# A minibinder on the helical face of sigma-70 region 4

The target was region 4 of a Clostridium sigma-70 protein, from the family of factors that direct bacterial RNA polymerase to promoters. Its site was a helical surface where aromatic and other hydrophobic side chains lay between charged ones.

Target sequence: MKGNNNYRIIESKLYNYKSTQALVENLDLKLAEMKYDINGAGAVSYEERTGKTNKFNSSVENEAIIREKKMFELTYEIMKIKNELAIIDNSIDSLLPREKQIIYERYFNKTSGRNIAAKLNLTEVHVCRLKKDIINKLIPMILN

Starting minibinder, 66 residues: DEEDEDIDLEELSEEELEEYLRRAMARYYEQQGLPFSDGLFAIALEYFPEREERKEFFRILRQQLQ

Structure prediction before any mutation:
Amino acid sequence: MKGNNNYRIIESKLYNYKSTQALVENLDLKLAEMKYDINGAGAVSYEERTGKTNKFNSSVENEAIIREKKMFELTYEIMKIKNELAIIDNSIDSLLPREKQIIYERYFNKTSGRNIAAKLNLTEVHVCRLKKDIINKLIPMILN
Amino acid sequence: DEEDEDIDLEELSEEELEEYLRRAMARYYEQQGLPFSDGLFAIALEYFPEREERKEFFRILRQQLQ
Repeated sequence: MKGNNNYRIIESKLYNYKSTQALVENLDLKLAEMKYDINGAGAVSYEERTGKTNKFNSSVENEAIIREKKMFELTYEIMKIKNELAIIDNSIDSLLPREKQIIYERYFNKTSGRNIAAKLNLTEVHVCRLKKDIINKLIPMILN
Repeated sequence: DEEDEDIDLEELSEEELEEYLRRAMARYYEQQGLPFSDGLFAIALEYFPEREERKEFFRILRQQLQ
């Protein structure tokens, strides 16, 4: 087991938290679009209205099945990402107020350790040690 | 009274529809090697807040499950 690897994984998840939120919002929009297409308001109804129903065209039916499968795959991806974000949220919510502030400043606001130290009236070395202690506390909460 | 009997979705209570949907989603994803949990299901319900959406999603899942 590589403890250093887990530390870097947590840092990456925290650094990327905001961009992951944006990704999920974009995926939500894609899912909404796919739900509209699959419910047939556009594509399927159009083919039926033209009166040219190709009952023997397995290619068209296979494309509909493939679109539904892609919708379920996208749904799963979204569920997984939202679950990971919720675990991070719950883990951070369990921290003491100063610990939350350090995590928010360092990883969400991307404030330098120097500026965090100035804001908290601490040394840079002390902020770095607190940060490391916090990340190590988060490892079993987020990765297990 | 088998799992795969035709079910009249219109007669189901909200709780019964949720349970059928949960089982269908779990079966669908687990057949593909994707773990499915109650936590993931709770998130999925946020995407299908209306009863009609849940019924339609279930119908489509049943088709995919064969």

None of these binders was made or tested; every structure and binding effect was computed.

In the starting complex, the binder's Y28 and Y29 (helix 2) and F57, I60, L61 and Q64 (helix 4) surrounded the target's F72. Binder residues Y29, L34 and L40 touched the target's Y76, while L40, I43 and A44 of helix 3 helped cover the target's M79. To one side, the binder's Y47 and F48 met the target's K35.

In each round, a script applied substitutions to the best design so far, called the incumbent. Substitutions always refer to the binder.

## Helices 2 and 4 around the target's F72

In round 1, with Y29N/F48M, the binder was predicted to bind about as tightly as before, and the starting design stayed the incumbent. Y29 had spanned the target's F72, Y76 and M79 and hydrogen bonded to the F72 backbone. The shorter asparagine touched only the target's Y76, forming a hydrogen bond there, while methionine at loop position 48 left the target's K35 and grazed its M79. The pose shifted, bringing the binder's M25 and Y28 against the target's Y76, which may have offset the losses.

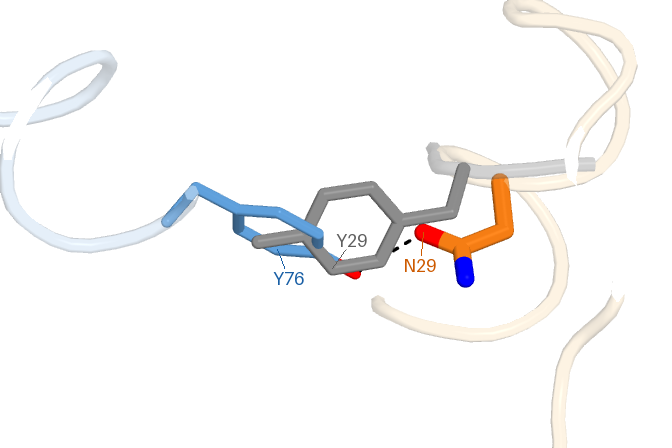
Y29N beside the target's Y76, with the old binder laid onto the new pose, the old side chain gray, the new one orange and the target residue blue. Dashes in these pictures mark polar contacts in a single prediction; the description keeps to bonds found in a majority of the models.

The Y29M/L34P form of round 2 gripped the target less tightly in the prediction and was dropped. The binder adopted a different pose: M29 lay against the target's T75, and loop residue 34 moved from the target's Y76 to its M71 and T75. Methionine lacks tyrosine's hydroxyl and proline restricts the backbone, so either could have unsettled the original arrangement.

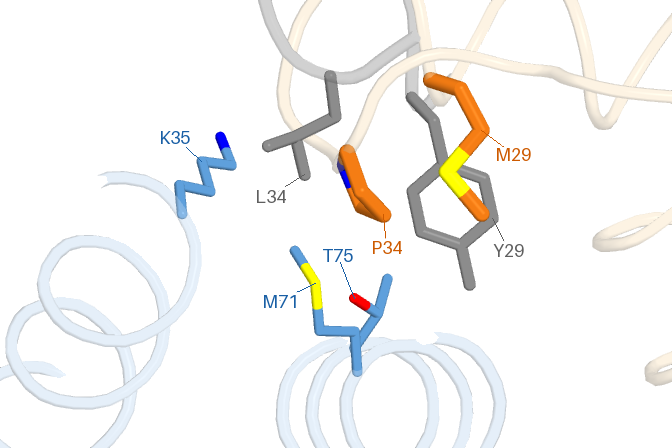
Y29M/L34P with the target's K35, M71 and T75, the old binder laid onto the new pose.

In the round 3 model, A26R/I60A left the binder better at binding the target, and this design became the incumbent. Position 26, on helix 2, had no lasting target contact as either residue. Position 60 still touched the target's E68 and F72 despite its smaller side chain, and the binder's E53 gained a salt bridge to the target's K35. Trimming the isoleucine may have let helix 4 settle more favorably, but neither substitution was tested alone.

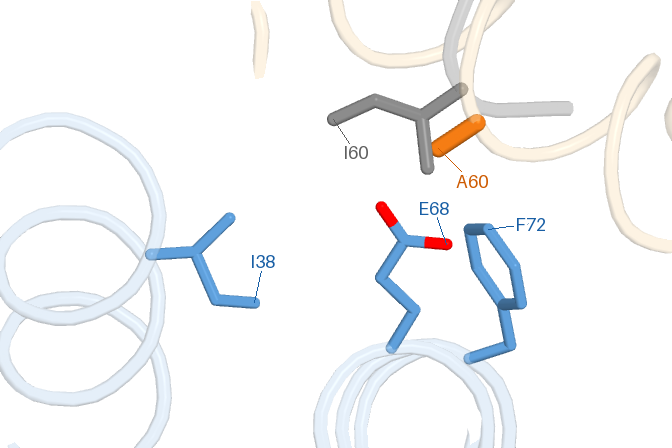
I60A with the target's I38, E68 and F72.

Round 4 brought L34G/L61A, predicted to be far looser than the incumbent. L34 had rested on the target's Y76 and L61 on its F72, and without them the binder could not be placed with confidence. Both substitutions removed hydrophobic surface from beside an aromatic ring, and glycine also makes loops more flexible. Either effect could have contributed.

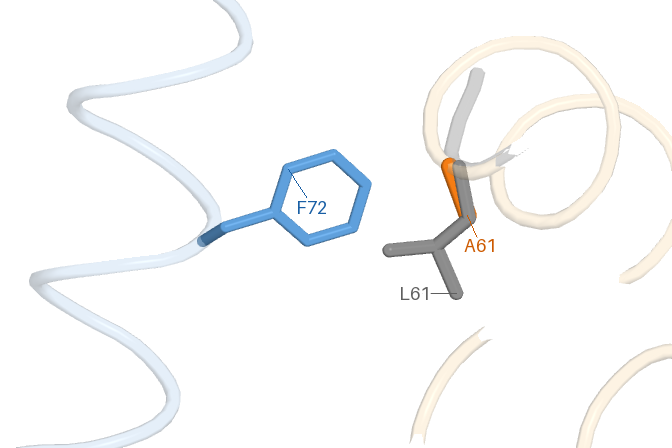
L61A beside the target's F72.

With A60W in round 5, the modelled association seemed to hold, and the incumbent kept its alanine. Tryptophan retained the target's E68 and F72 and also reached its K69. The pose shifted, however, and alongside some new contacts, the binder's Y28 left the target's F72 and Y29 lost its hydrogen bond to that residue's backbone. The large ring apparently traded contacts for no net gain.

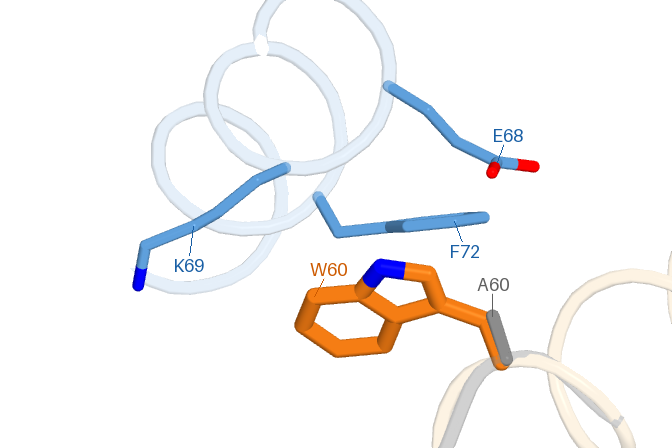
A60W with the target's E68, K69 and F72, the old binder laid onto the new pose.

In round 6, with Y28I/E56N, the binder was predicted to bind far less tightly, and no reliable pose emerged. Y28 had leaned on the target's F72, whereas E56, on helix 4, had only brushed its N39. Exchanging a flat ring for a short, branched side chain was a plausible cause, although removing the charge at 56 could also have mattered.

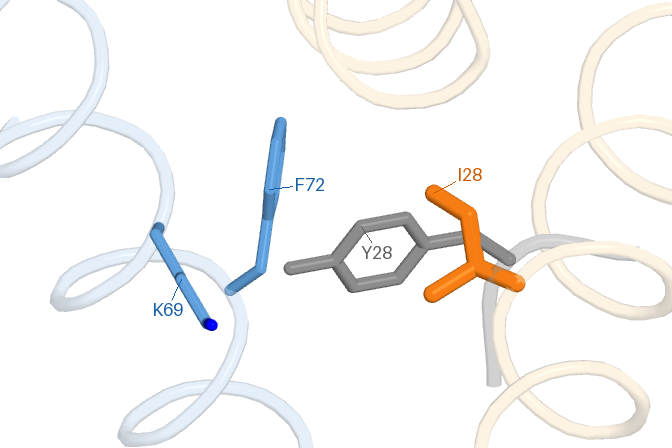
Y28I with the target's K69 and F72, the variant laid onto the earlier design's pose.

## Helix 3 and its neighbors along the target's F72 and M79

The A44V/E56K form of round 7 had a much weaker computed grip on the target. Valine touched the target's M79, as alanine had, and K56 made fuller contact with the target's N39 than glutamate had. These contacts did not explain the decline. Crowding at position 44, valine's poor fit to helices and the charge reversal were all possibilities.

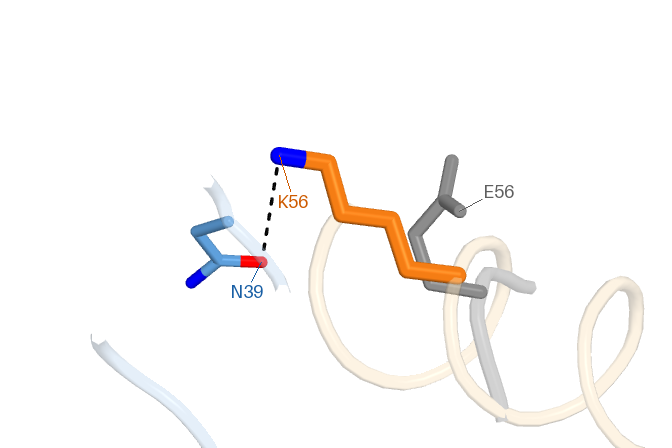
E56K beside the target's N39.

In the round 8 model, A44L/A60V left the binder far worse at binding the target. A44 had met the target's M79, and A60 its E68 and F72; the variant had no dependable pose. Position 60 had already accommodated isoleucine and tryptophan, so suspicion fell on position 44. Together with the previous round, this suggested a space suited to a very small side chain, though neither round isolated it.

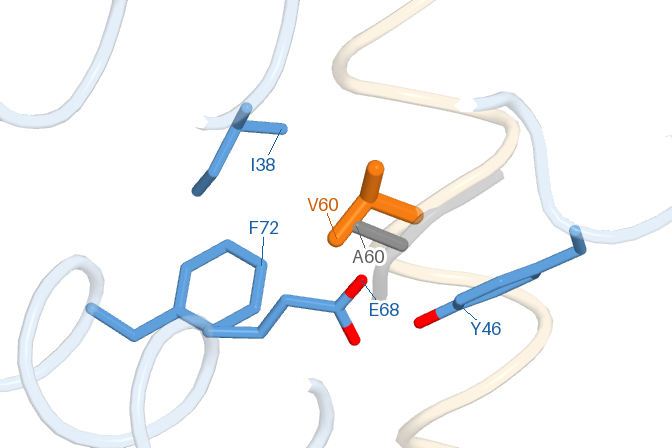
A60V with the target's I38, Y46, E68 and F72.

Round 9 introduced Y28F, probably looser than the incumbent by prediction. Only a hydroxyl was removed, and the ring still lay against the target's F72. Elsewhere, the binder's A44 lost the target's M79, its A60 lost the target's E68, and its E53 lost the salt bridge to the target's K35. The hydroxyl had shown no hydrogen bond to the target, so any benefit was presumably indirect, perhaps through how the helices sat.

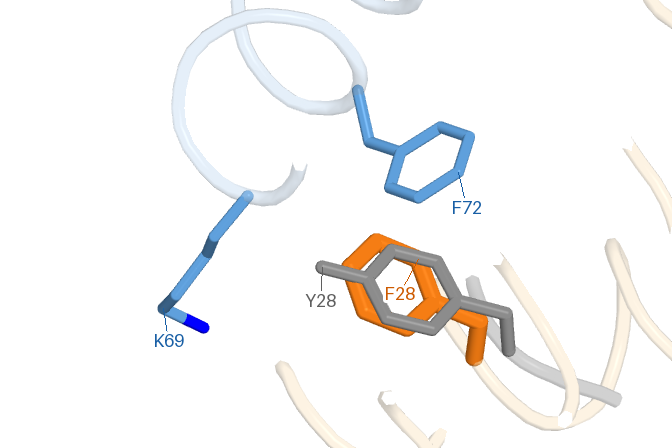
Y28F with the target's K69 and F72.

With I43W in round 10, the predicted association deteriorated sharply. I43 had fitted against the target's M79, K82 and N83. Tryptophan instead met the target's K69, several helical turns away, in a different pose. The likeliest reading was that the rigid indole was too bulky for the space isoleucine had occupied.

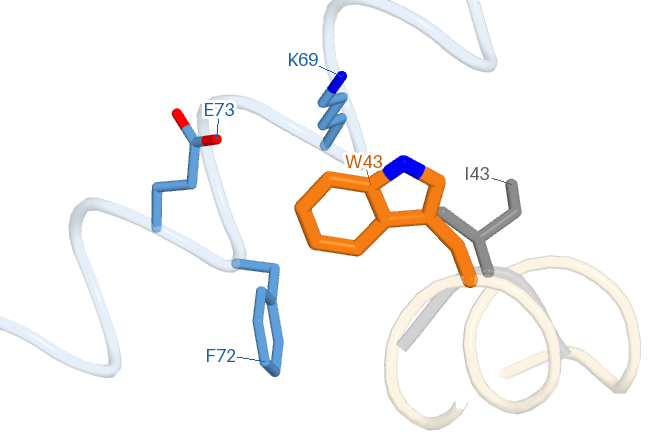
I43W with the target's K69, F72 and E73, the old binder laid onto the new pose.

In round 11, with Y28N/F36T, the binder was expected to bind much less tightly. Residue 28 left the target's F72 to touch and hydrogen bond with its Y76, and loop residue 36 left the target's M79 to skim its N83 and I87. The shifted pose gained hydrogen bonds to the target's K80 and N83, but pulled the binder's Y29 off the target's F72 and its M25 off M79. New polar contacts seemed a poor exchange for that hydrophobic cover.

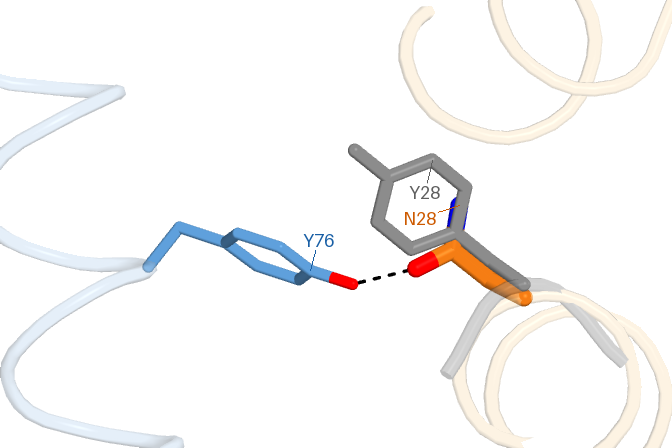
Y28N beside the target's Y76, the old binder laid onto the new pose.

## The binder's loops and the flanks of the site

The G39Q/F48W form of round 12 was predicted to grip the target more tightly and became the incumbent. Glutamine on helix 3 only grazed the target's N83, where glycine had made no steady contact. Tryptophan kept phenylalanine's contact with the target's K35 and extended to its M71 and T75. The broader ring may have filled this flank better, while replacing glycine may have steadied the helix; their shares could not be separated.

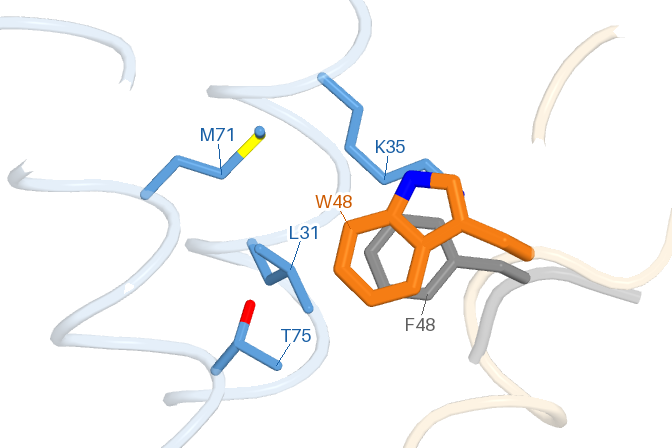
F48W with the target's L31, K35, M71 and T75.

In the round 13 model, L34D/E53Q left the binder far worse at binding the target. Aspartate replaced leucine's nonpolar contact on the target's Y76 with a hydrogen bond and formed a salt bridge to its K80, while Q53 gave up the bridge to the target's K35. The pose shifted, parting the binder's Y29 from the target's F72 and breaking the bond between the binder's P35 backbone and the target's Y76. An attractive charge pair may thus have drawn the binder out of a better position, though the loss at 53 could also have been responsible.

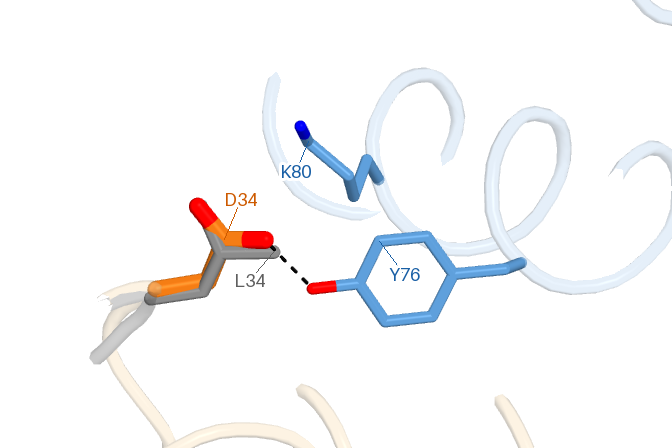
L34D with the target's Y76 and K80, the old binder laid onto the new pose.

Round 14 brought Y47L, computed as probably tighter than the incumbent, which it replaced. On helix 3, tyrosine had hydrogen bonded to the target's D28 and K82 and also touched its L31 and I78. Leucine kept only the I78 contact and the backbone hydrogen bond to the target's K35, while the binder's W48 gained a hydrogen bond to the target's T75. Exposed hydrogen bonds compete with water and often contribute little, so the smaller residue may have cost little while letting its neighbor settle.

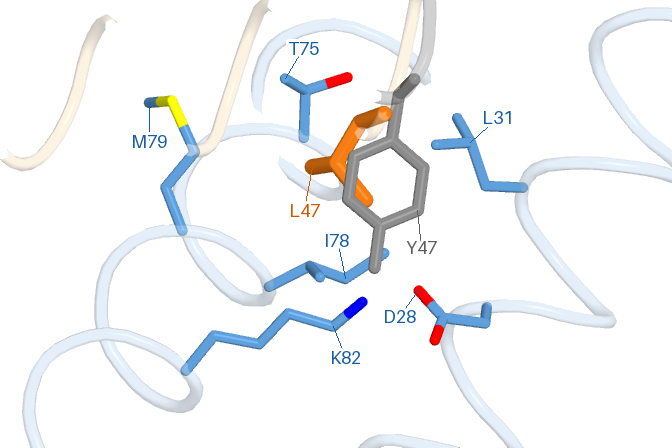
Y47L with the target's D28, L31, T75, I78, M79 and K82.

With W48L in round 15, the predicted association seemed to hold, and the incumbent retained tryptophan. Leucine lost the target's M71 and T75 and scarcely reached its K35. Meanwhile, the binder's L47 picked up the target's L31, and its F57 the target's T75. These neighbors may have compensated, a reason for caution in crediting round 12 to tryptophan alone.

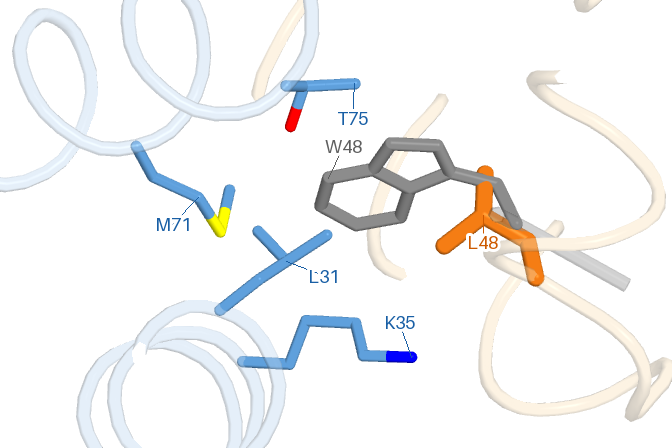
W48L with the target's L31, K35, M71 and T75.

## The target's helical face from F72 to N83

In round 16, with Y29L/E56I, the binder was predicted to bind far less tightly. Leucine kept the target's Y76 but lost its F72 and M79, along with the backbone hydrogen bond. Residue 56 moved from the target's Y46, which it had come to touch in the incumbent, to its I38. The binder's L40 also lost the target's Y76, and W48 its hydrogen bond to the target's T75. Since asparagine at 29 had been tolerated in round 1, losing tyrosine could not safely take all the blame.

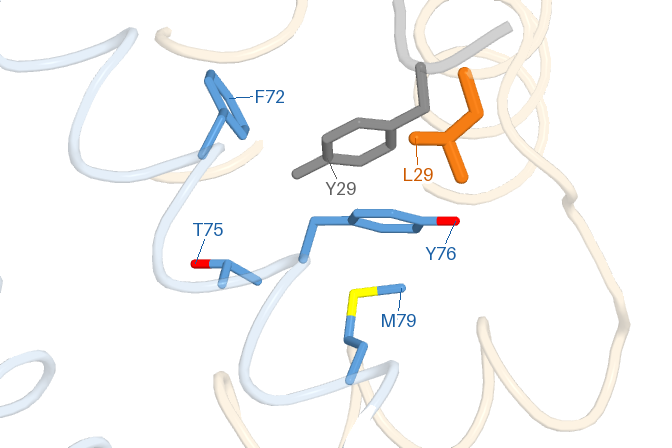
Y29L with the target's F72, T75, Y76 and M79.

The L40K form of round 17 gripped the target far less tightly in the computation, which yielded no trustworthy pose. From helix 3, leucine had nestled among the target's Y76, M79 and N83. Lysine would have placed a charge in that largely nonpolar patch, near the target's K80, probably at a cost in both lost hydration and repulsion.

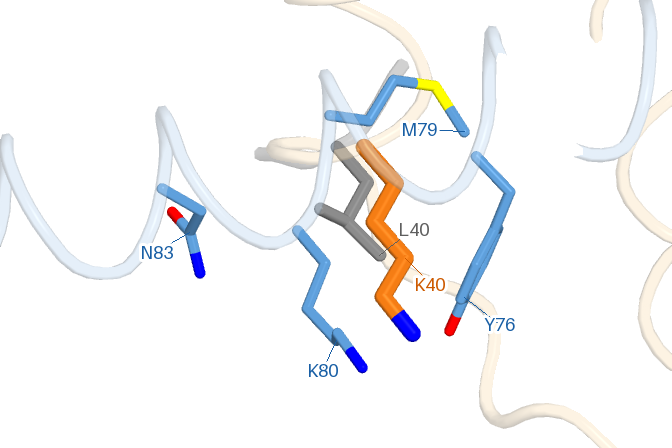
L40K with the target's Y76, M79, K80 and N83, the variant laid onto the earlier design's pose.

Round 18 introduced Y28L/L61I, probably indistinguishable from the incumbent in predicted binding, and it was not adopted. Both new side chains still touched the target's F72. The binder's F57 gained contact with the target's T75, while hydrogen bonds to the target's T75 and I65 and the binder's A60 contact with the target's E68 disappeared. Position 28 therefore did not seem to require a ring, at least alongside I61, although the contacts did not explain why leucine was tolerated when phenylalanine had not been.

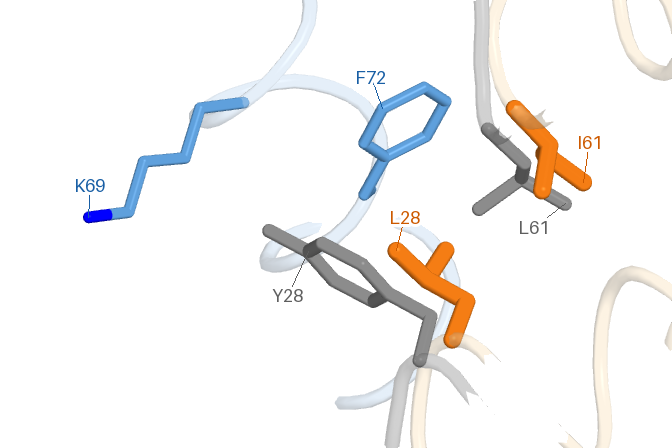
Y28L/L61I with the target's K69 and F72.

## The whole interface

The best design was the incumbent from round 14, carrying A26R/G39Q/Y47L/F48W/I60A. It was predicted to bind far better than the starting design.

Final sequence: DEEDEDIDLEELSEEELEEYLRRAMRRYYEQQGLPFSDQLFAIALELWPEREERKEFFRALRQQLQ

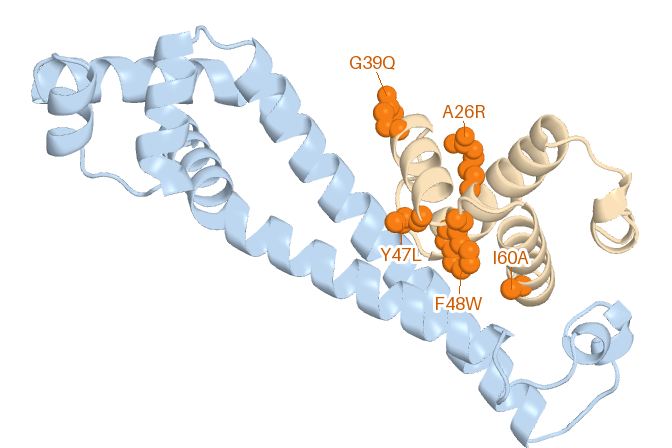
The final complex, with the target pale blue, the binder pale orange and the side chains that differ from the start as orange spheres.

The predictions favored close hydrophobic cover of the target's F72, Y76 and M79. On the binder, that meant Y28, Y29, F57 and L61 around the first, L34 and L40 against the second, and M25, L40, I43 and a small A44 over the third. The clearest warnings, from single substitutions, were against lysine at 40, tryptophan at 43 and, less severely, phenylalanine at 28. Paired substitutions also argued against enlarging A44 or replacing L34 or E56, with less certain attribution.

At the edges, the predictions favored leucine over tyrosine at binder position 47, and the improved designs all paired the binder's E53 with the target's K35. Binder positions 48 and 60 accepted hydrophobic side chains of quite different sizes. Extra hydrogen bonds or salt bridges brought no predicted gain in designs that had slid away from their contacts with the target's F72.